Mutations in an antibody Fv against a dinitrogenase cofactor biosynthesis domain

An arginine that directly follows three acidic residues is the most distinctive feature of this site, on a dinitrogenase iron-molybdenum cofactor biosynthesis domain-containing protein from Eubacteriales. The binder is an antibody Fv, numbered sequentially along each chain. All structures and outcomes here are computed, and none has been tested experimentally.

Target: MRIAVPSHNGDIYKSCANSRQFMIFEVEDERVVSIEKRYSFIKKPEAVADLLYEYNVSVLICNDIGSRTRKAIRDHHIELIPGVIGEVNDAVIRYLSGERIGVPEYMYTCFNDEN

Starting design: VH: EVQLQESGPSLVKPSQTLSLTCSVTGDSVTSKGWSWIRKFPGNKLEYMGYISKSGSTYYHPSLKSRISITRDTSKNQYYLQLNSVTTEDTATYYCARDQLDYWGQGTSVTVSS VL: DIVLTQSPATLSVTPGDSVSLSCRASQSVEVFLHWYQQKSHESPRLLIKYAKRLESGIPSRFSGSGSGTDFTLSINSVETEDFGMYFCQQDLGYQLTFGGGTKLEIK

Here is the predicted structure of the unmutated complex.
Amino acid sequence: MRIAVPSHNGDIYKSCANSRQFMIFEVEDERVVSIEKRYSFIKKPEAVADLLYEYNVSVLICNDIGSRTRKAIRDHHIELIPGVIGEVNDAVIRYLSGERIGVPEYMYTCFNDEN
Amino acid sequence: EVQLQESGPSLVKPSQTLSLTCSVTGDSVTSKGWSWIRKFPGNKLEYMGYISKSGSTYYHPSLKSRISITRDTSKNQYYLQLNSVTTEDTATYYCARDQLDYWGQGTSVTVSS
Amino acid sequence: DIVLTQSPATLSVTPGDSVSLSCRASQSVEVFLHWYQQKSHESPRLLIKYAKRLESGIPSRFSGSGSGTDFTLSINSVETEDFGMYFCQQDLGYQLTFGGGTKLEIK
Repeated sequence: MRIAVPSHNGDIYKSCANSRQFMIFEVEDERVVSIEKRYSFIKKPEAVADLLYEYNVSVLICNDIGSRTRKAIRDHHIELIPGVIGEVNDAVIRYLSGERIGVPEYMYTCFNDEN
Repeated sequence: EVQLQESGPSLVKPSQTLSLTCSVTGDSVTSKGWSWIRKFPGNKLEYMGYISKSGSTYYHPSLKSRISITRDTSKNQYYLQLNSVTTEDTATYYCARDQLDYWGQGTSVTVSS
Repeated sequence: DIVLTQSPATLSVTPGDSVSLSCRASQSVEVFLHWYQQKSHESPRLLIKYAKRLESGIPSRFSGSGSGTDFTLSINSVETEDFGMYFCQQDLGYQLTFGGGTKLEIK
């Protein structure tokens, strides 16, 4: 499975749709087998969701995510975990350990950015 | 609590197959991955390989031609087979849970004629 | 293969001293570096996961730091029970590797 996190300098980037970089974790049997960086050149909700789908991403861990981006991610059947802050590696490790992360209310929250 | 116990022969002749068993209690052999590690004389640790919870295996490249890791879900055990052993395979063998958080006590194996 | 180089090979100290053990990776392992203690005739004991996470039941005098290629295990005020071997281990990727170990011994 693959986990994507919008990132900047190893930290989770605040805005999912405006992120220029995603860290993508390849996970096999709860082991991280590789980490790679992918860049997003088009900042549209559908383009971000399509990019993550093309990379076979099954889980998106992020902070703020707007209603259009949420819909596009969910339409691709990508699991969404919003409202996570801090270091990318730490968030992925906590997720893989079975820890509940994120803020469920972010599934419904209206953010001031246009995503 | 998770407990692991290695069992098998302490002496194996060169060219024979080393067969070890790990008995797991307090966890299911299909709910986690399980590893084999060995410690050579001189305190060098080598990760030999694992069997994943799905049953997929990974083997150290230097051992790939002669190692096999299998499991028996009905006995809650997993196994190491190492073919064509030499004196260089003399070591203490450990079973461990995939994240190496629980280890067996280790079993000493000498390969000698 | 990712090679882990531990230094020093042997560290001789008096109980009460504070020490640091080094582990260097041949390429970045991010934070996927772990520390183990092995006393004579015992199995390895996990001390620290993910460079700096102290495992449950491990005394607070143990701590870890670093990321990428350079990692440190620190013991503040060594106790007599701390003497033994210390290994770093990485698990970024399929091929898990161990360092060569540092022997912590009484002076």

That arginine, target Arg31, lies on a strand just beyond Glu28, Asp29 and Glu30. At the start it forms a salt bridge with VH Asp98, while VH Lys53 pairs with Glu30. VL covers the strand residues Val32, Val33 and Ile35, and a helix carrying Asn89, Asp90 and Ile93. The starting design is the initial running best.

With VH Asp98Glu/VL Arg53Asp, predicted binding is much weaker. The longer Glu98 in CDR-H3 only grazes target Arg31, and Asp53 in CDR-L2 loses the salt bridge to target Asp90. The pose also shifts, and this design alone cannot apportion the blame.

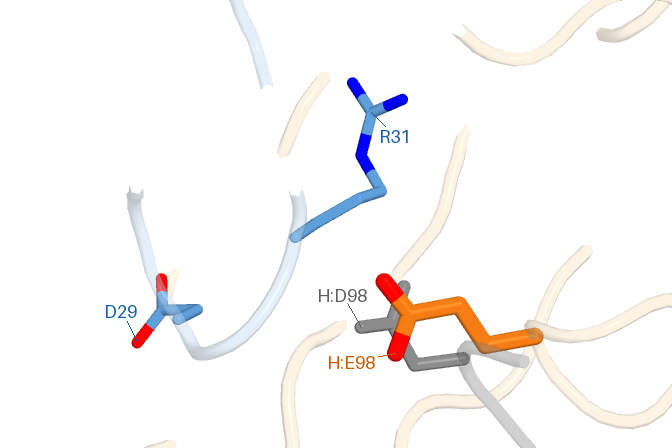
VH Asp98Glu near target Asp29 and Arg31, with the old side chain gray, the new one orange and target residues blue. The close-ups each come from a single predicted structure, whose polar contacts are dashed; the text counts only contacts that most of the models share.

VL Lys52His/Tyr94Ile is expected to reduce affinity sharply. Lys52 in CDR-L2 only brushes target Glu87, and histidine finds no lasting partner. In CDR-L3, Tyr94 hydrogen-bonds to target Glu28 and packs against Glu28 and Val33, whereas isoleucine keeps only Val33. Losing the polar partner for Glu28 is plausibly the larger cost, though the mutations are not separated.

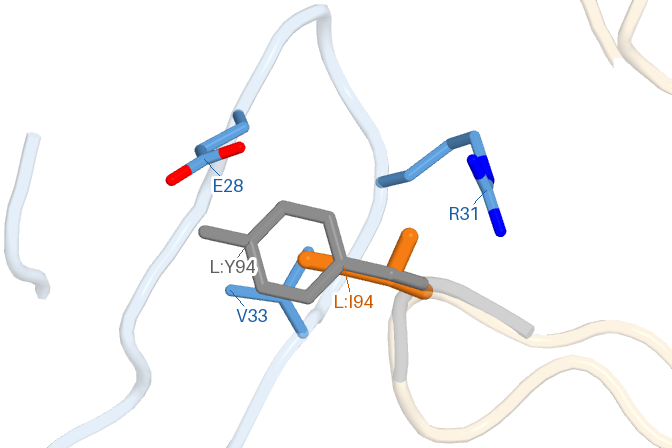
VL Tyr94Ile with target Glu28, Arg31 and Val33.

For VL Arg53Asp alone, predicted binding is weaker. The salt bridge to target Asp90 becomes a close approach between two carboxylates, which should repel. The loss is smaller than with VH Asp98Glu alongside, suggesting that the glutamate carries its own penalty in that pair.

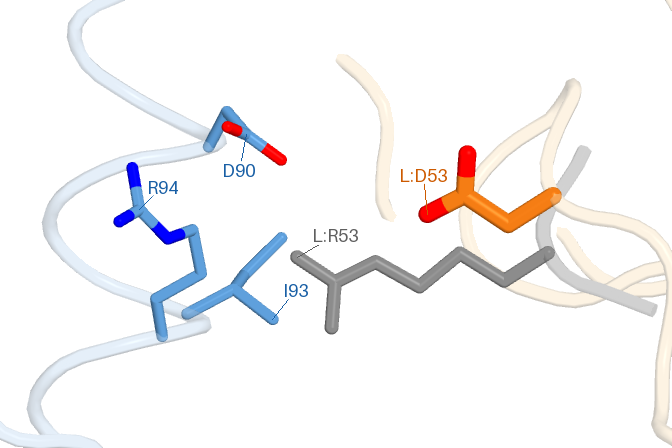
VL Arg53Asp with target Asp90, Ile93 and Arg94.

VL Leu92Met gives much weaker predicted binding. Leu92 in CDR-L3 rests against target Val32 and Ile35, and with methionine the complex has no reliable modelled arrangement. A branched, less flexible side chain may suit this patch better, but there are no trustworthy new contacts to confirm that.

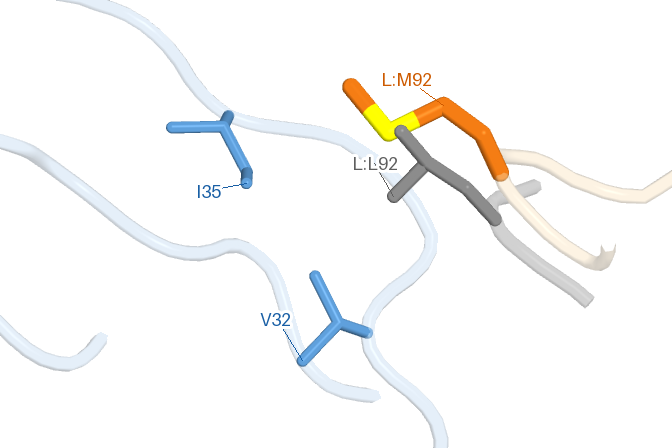
VL Leu92Met beside target Val32 and Ile35.

VL Glu30Tyr/Phe32Tyr is expected to enhance affinity, and it becomes the running best. In CDR-L1, Tyr30 keeps the contact with target Ile35 but gives up the glutamate's hydrogen bond to Asn89. Tyr32 retains the phenylalanine's packing against target Val32, Ile35 and Ile93, and now both touches and hydrogen-bonds to Asn89. The pair seems to put aromatic rings over the hydrophobic surface while keeping the asparagine satisfied, and the credit belongs to the two together.

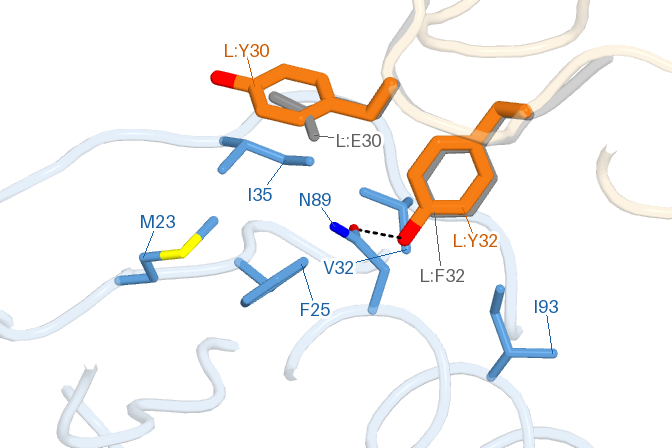
VL Glu30Tyr/Phe32Tyr with target Met23, Phe25, Val32, Ile35, Asn89 and Ile93.

With VL Tyr94Arg, predicted binding is essentially unchanged. Arginine trades the tyrosine's hydrogen bond and packing for a salt bridge to target Glu28, apparently an even exchange. Unlike isoleucine, both side chains can donate a hydrogen bond to that carboxylate. The running best keeps Tyr94.

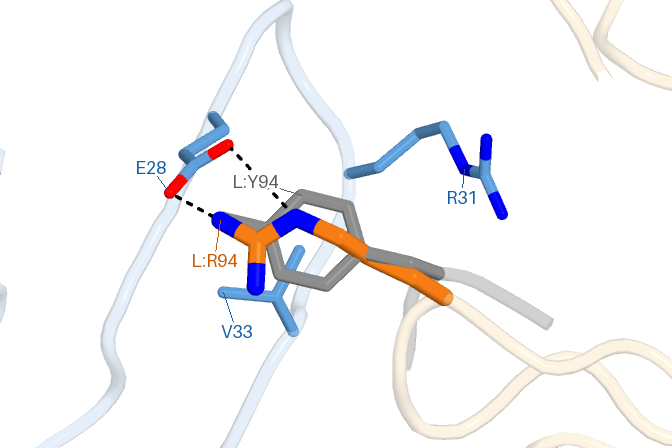
VL Tyr94Arg with target Glu28, Arg31 and Val33.

VH Asp98Asn makes predicted binding stronger and joins the two tyrosines in the running best. Before this mutation, Asp98 has already lost its starting salt bridge and only skims target Asp29 and Arg31, as asparagine does too. The changes appear nearby: VH Tyr50 gains a hydrogen bond to target Glu28, and VH Lys53 and Gln99 gain backbone-mediated hydrogen bonds with Asp29, while VH Ser52 stops packing against it. Removing a poorly paired negative charge may let VH settle against the acidic loop.

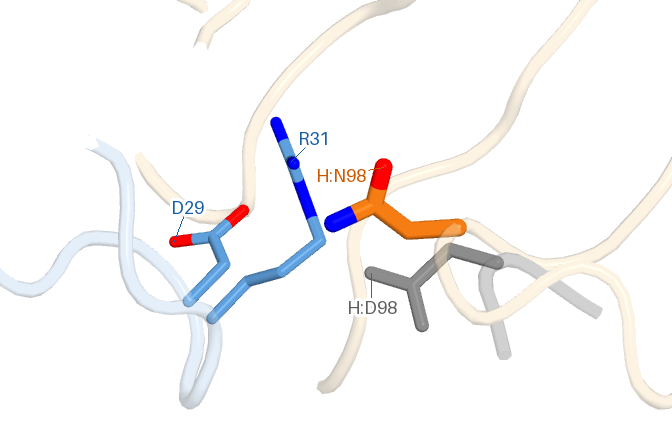
VH Asp98Asn near target Asp29 and Arg31.

VL Gly93Lys is expected to reduce affinity. In the running best, this CDR-L3 glycine makes a backbone hydrogen bond with target Arg31. Lysine loses that bond and makes only glancing contact with Arg31 and Val33. Having no side chain probably helps the loop lie close to the target strand.

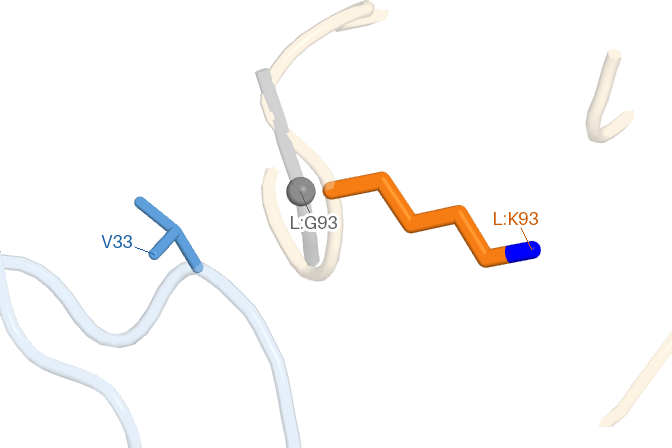
VL Gly93Lys beside target Val33.

Predicted binding is much weaker for VH Lys32Arg/VL Tyr50Leu. The faint contact between Lys32 in CDR-H1 and target Asp29 disappears, while Leu50 in CDR-L2 still packs against target Ile93. Elsewhere, VH Lys53 stops packing against Asp29, VH Gln99 loses its bond to that residue's backbone, and VL Arg53 leaves Ile93. Both chains seem to loosen, but the direct contacts do not reveal which mutation is responsible.

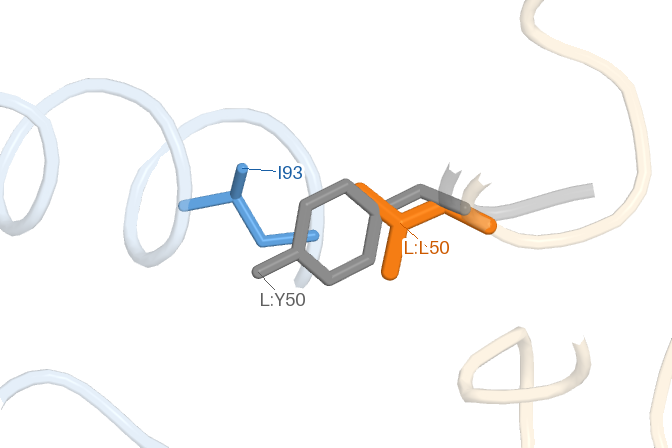
VL Tyr50Leu beside target Ile93.

VH Ser52Asp leads to weaker predicted binding. The CDR-H2 serine sits lightly against target Glu28 and Asp29, and aspartate brings a like charge close to Asp29. VH Tyr50 loses its bond to Glu28, and VH Lys53 loses both its backbone bond with Asp29 and its salt bridge to Glu30. Repulsion from the acidic loop is the likely cause, mirroring the result of VH Asp98Asn.

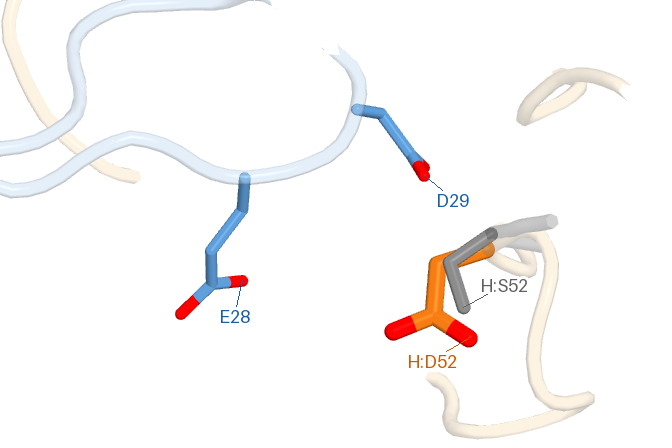
VH Ser52Asp near target Glu28 and Asp29.

VH Gly33Ser/VL Tyr30Glu is expected to reduce affinity. Ser33 in CDR-H1, like glycine, hardly reaches target Asp29. The restored VL Glu30 touches Ile35 and regains its hydrogen bond to Asn89, and VL Lys52 picks up a salt bridge to target Glu87. However, VH Tyr50 switches from Glu28 to Asp29, and VH Lys53 loses its hold on Asp29. The new polar contacts apparently do not compensate, though either mutation could be the cause.

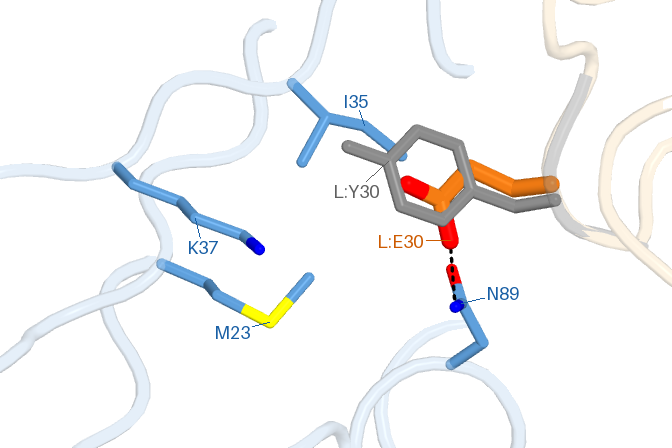
VL Tyr30Glu with target Met23, Ile35, Lys37 and Asn89.

With VL Leu96Trp, predicted binding is weaker. The large ring in CDR-L3 packs against target Arg31, which leucine now scarcely reaches, and VL Leu92 gains contact with Val32. Yet VH Lys53 and Gln99 lose their bonds with Asp29. The added bulk may improve local packing at the price of holding VH away from the loop.

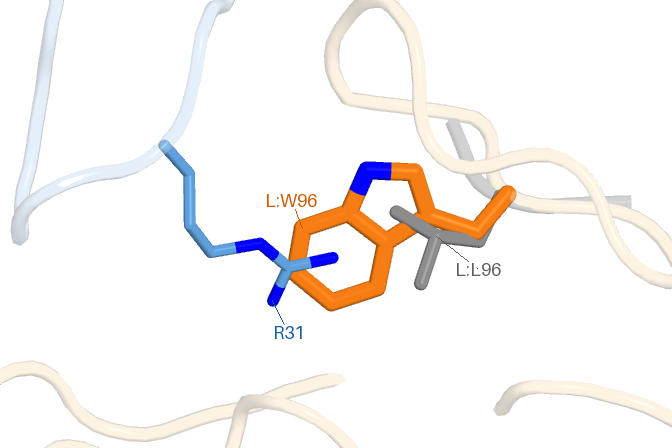
VL Leu96Trp beside target Arg31.

VL Tyr30Asp/Leu96Trp is expected to reduce affinity greatly. Asp30 touches target Ile35 and bonds to Asn89, Trp96 again lies against Arg31, and VL Lys52 pairs with Glu87. Meanwhile VL Tyr32 leaves Ile93, VL Gly93 loses its bond with Arg31, and VH Gln99 loses its bond to Asp29. Since this fares worse than the tryptophan alone, aspartate seems a poorer fit than tyrosine beside the hydrophobic Ile35.

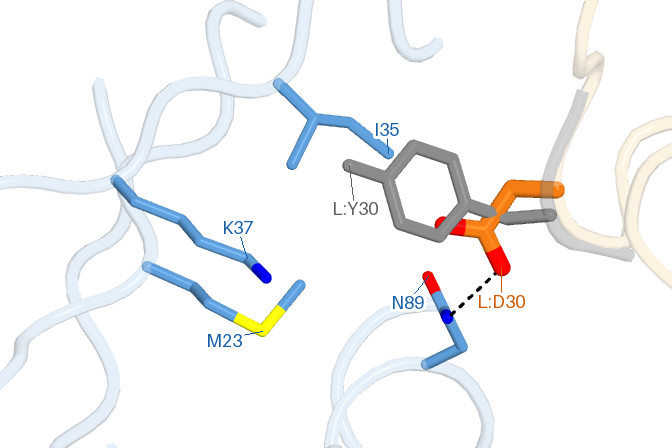
VL Tyr30Asp with target Met23, Ile35, Lys37 and Asn89.

For VL Leu92Met/Tyr94Ile, predicted binding is much weaker. Methionine extends the leucine's contact with target Ile35 to Val32 and Ser34, but Ile94 loses the hydrogen bond to Glu28 and only grazes its neighbors. VH Lys53 also slips off Asp29. Each mutation has appeared in an earlier poor design, and broader contact by methionine does not rescue the pair.

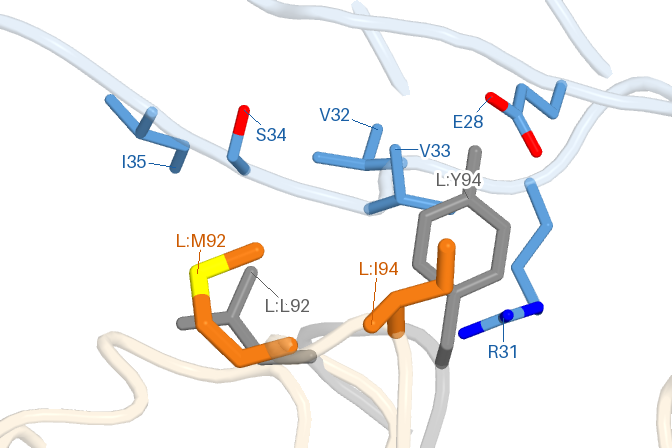
VL Leu92Met/Tyr94Ile with target Glu28, Arg31, Val32, Val33, Ser34 and Ile35.

VL Tyr32Phe/Tyr50Phe, which removes a hydroxyl from each ring, gives weaker predicted binding. Phe50 still packs against target Ile93, and Phe32 still covers Val32, Ile35 and Ile93, but the contact and hydrogen bond with Asn89 are gone. That points to the Tyr32 hydroxyl, although an effect at VL position 50 cannot be excluded.

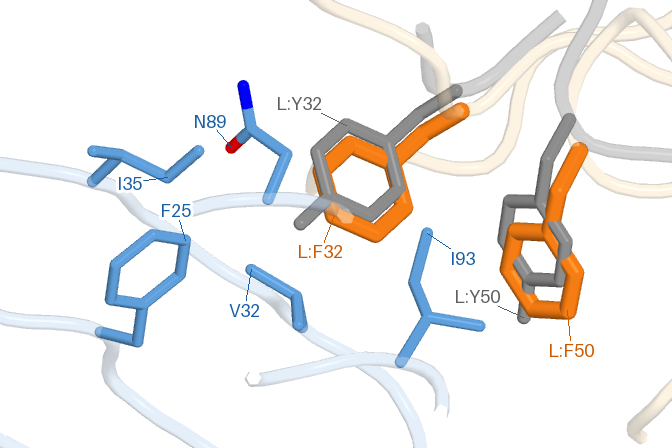
VL Tyr32Phe/Tyr50Phe with target Phe25, Val32, Ile35, Asn89 and Ile93.

The best design overall carries VH Asp98Asn with VL Glu30Tyr/Phe32Tyr. Its predicted binding is much stronger than that of the starting design, and its interface is modelled with confidence.

Final design: VH: EVQLQESGPSLVKPSQTLSLTCSVTGDSVTSKGWSWIRKFPGNKLEYMGYISKSGSTYYHPSLKSRISITRDTSKNQYYLQLNSVTTEDTATYYCARNQLDYWGQGTSVTVSS VL: DIVLTQSPATLSVTPGDSVSLSCRASQSVYVYLHWYQQKSHESPRLLIKYAKRLESGIPSRFSGSGSGTDFTLSINSVETEDFGMYFCQQDLGYQLTFGGGTKLEIK

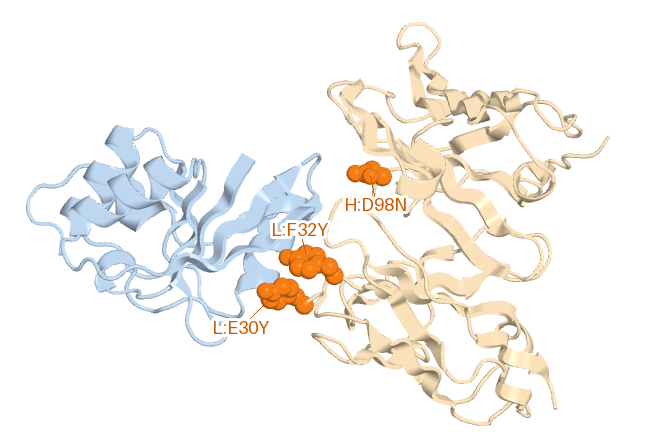
The whole final complex, with the target pale blue, the binder pale orange and side chains that differ from the start as orange spheres.

Around target Glu28, Asp29 and Glu30, the predictions favor neutral polar or positive partners: VH Tyr50, Lys53 and Gln99, asparagine at VH 98, and tyrosine or arginine at VL 94. Target Arg31 is held through backbone hydrogen bonds involving VL Asp91 and Gly93, and needs no salt bridge in the best design. Over target Val32, Ile35 and Ile93, they favor VL Leu92 and the rings of VL Tyr30, Tyr32 and Tyr50, with Tyr32 also bonding to Asn89. Target Asp90 calls for a positive partner such as VL Arg53.

The predictions disfavor acids at VH 52, VH 98 and VL 53, and probably at VL 30, along with lysine at VL 93, methionine at VL 92 and tryptophan at VL 96. Above all, they suggest avoiding a local gain in contact that costs VH its hold on the acidic loop.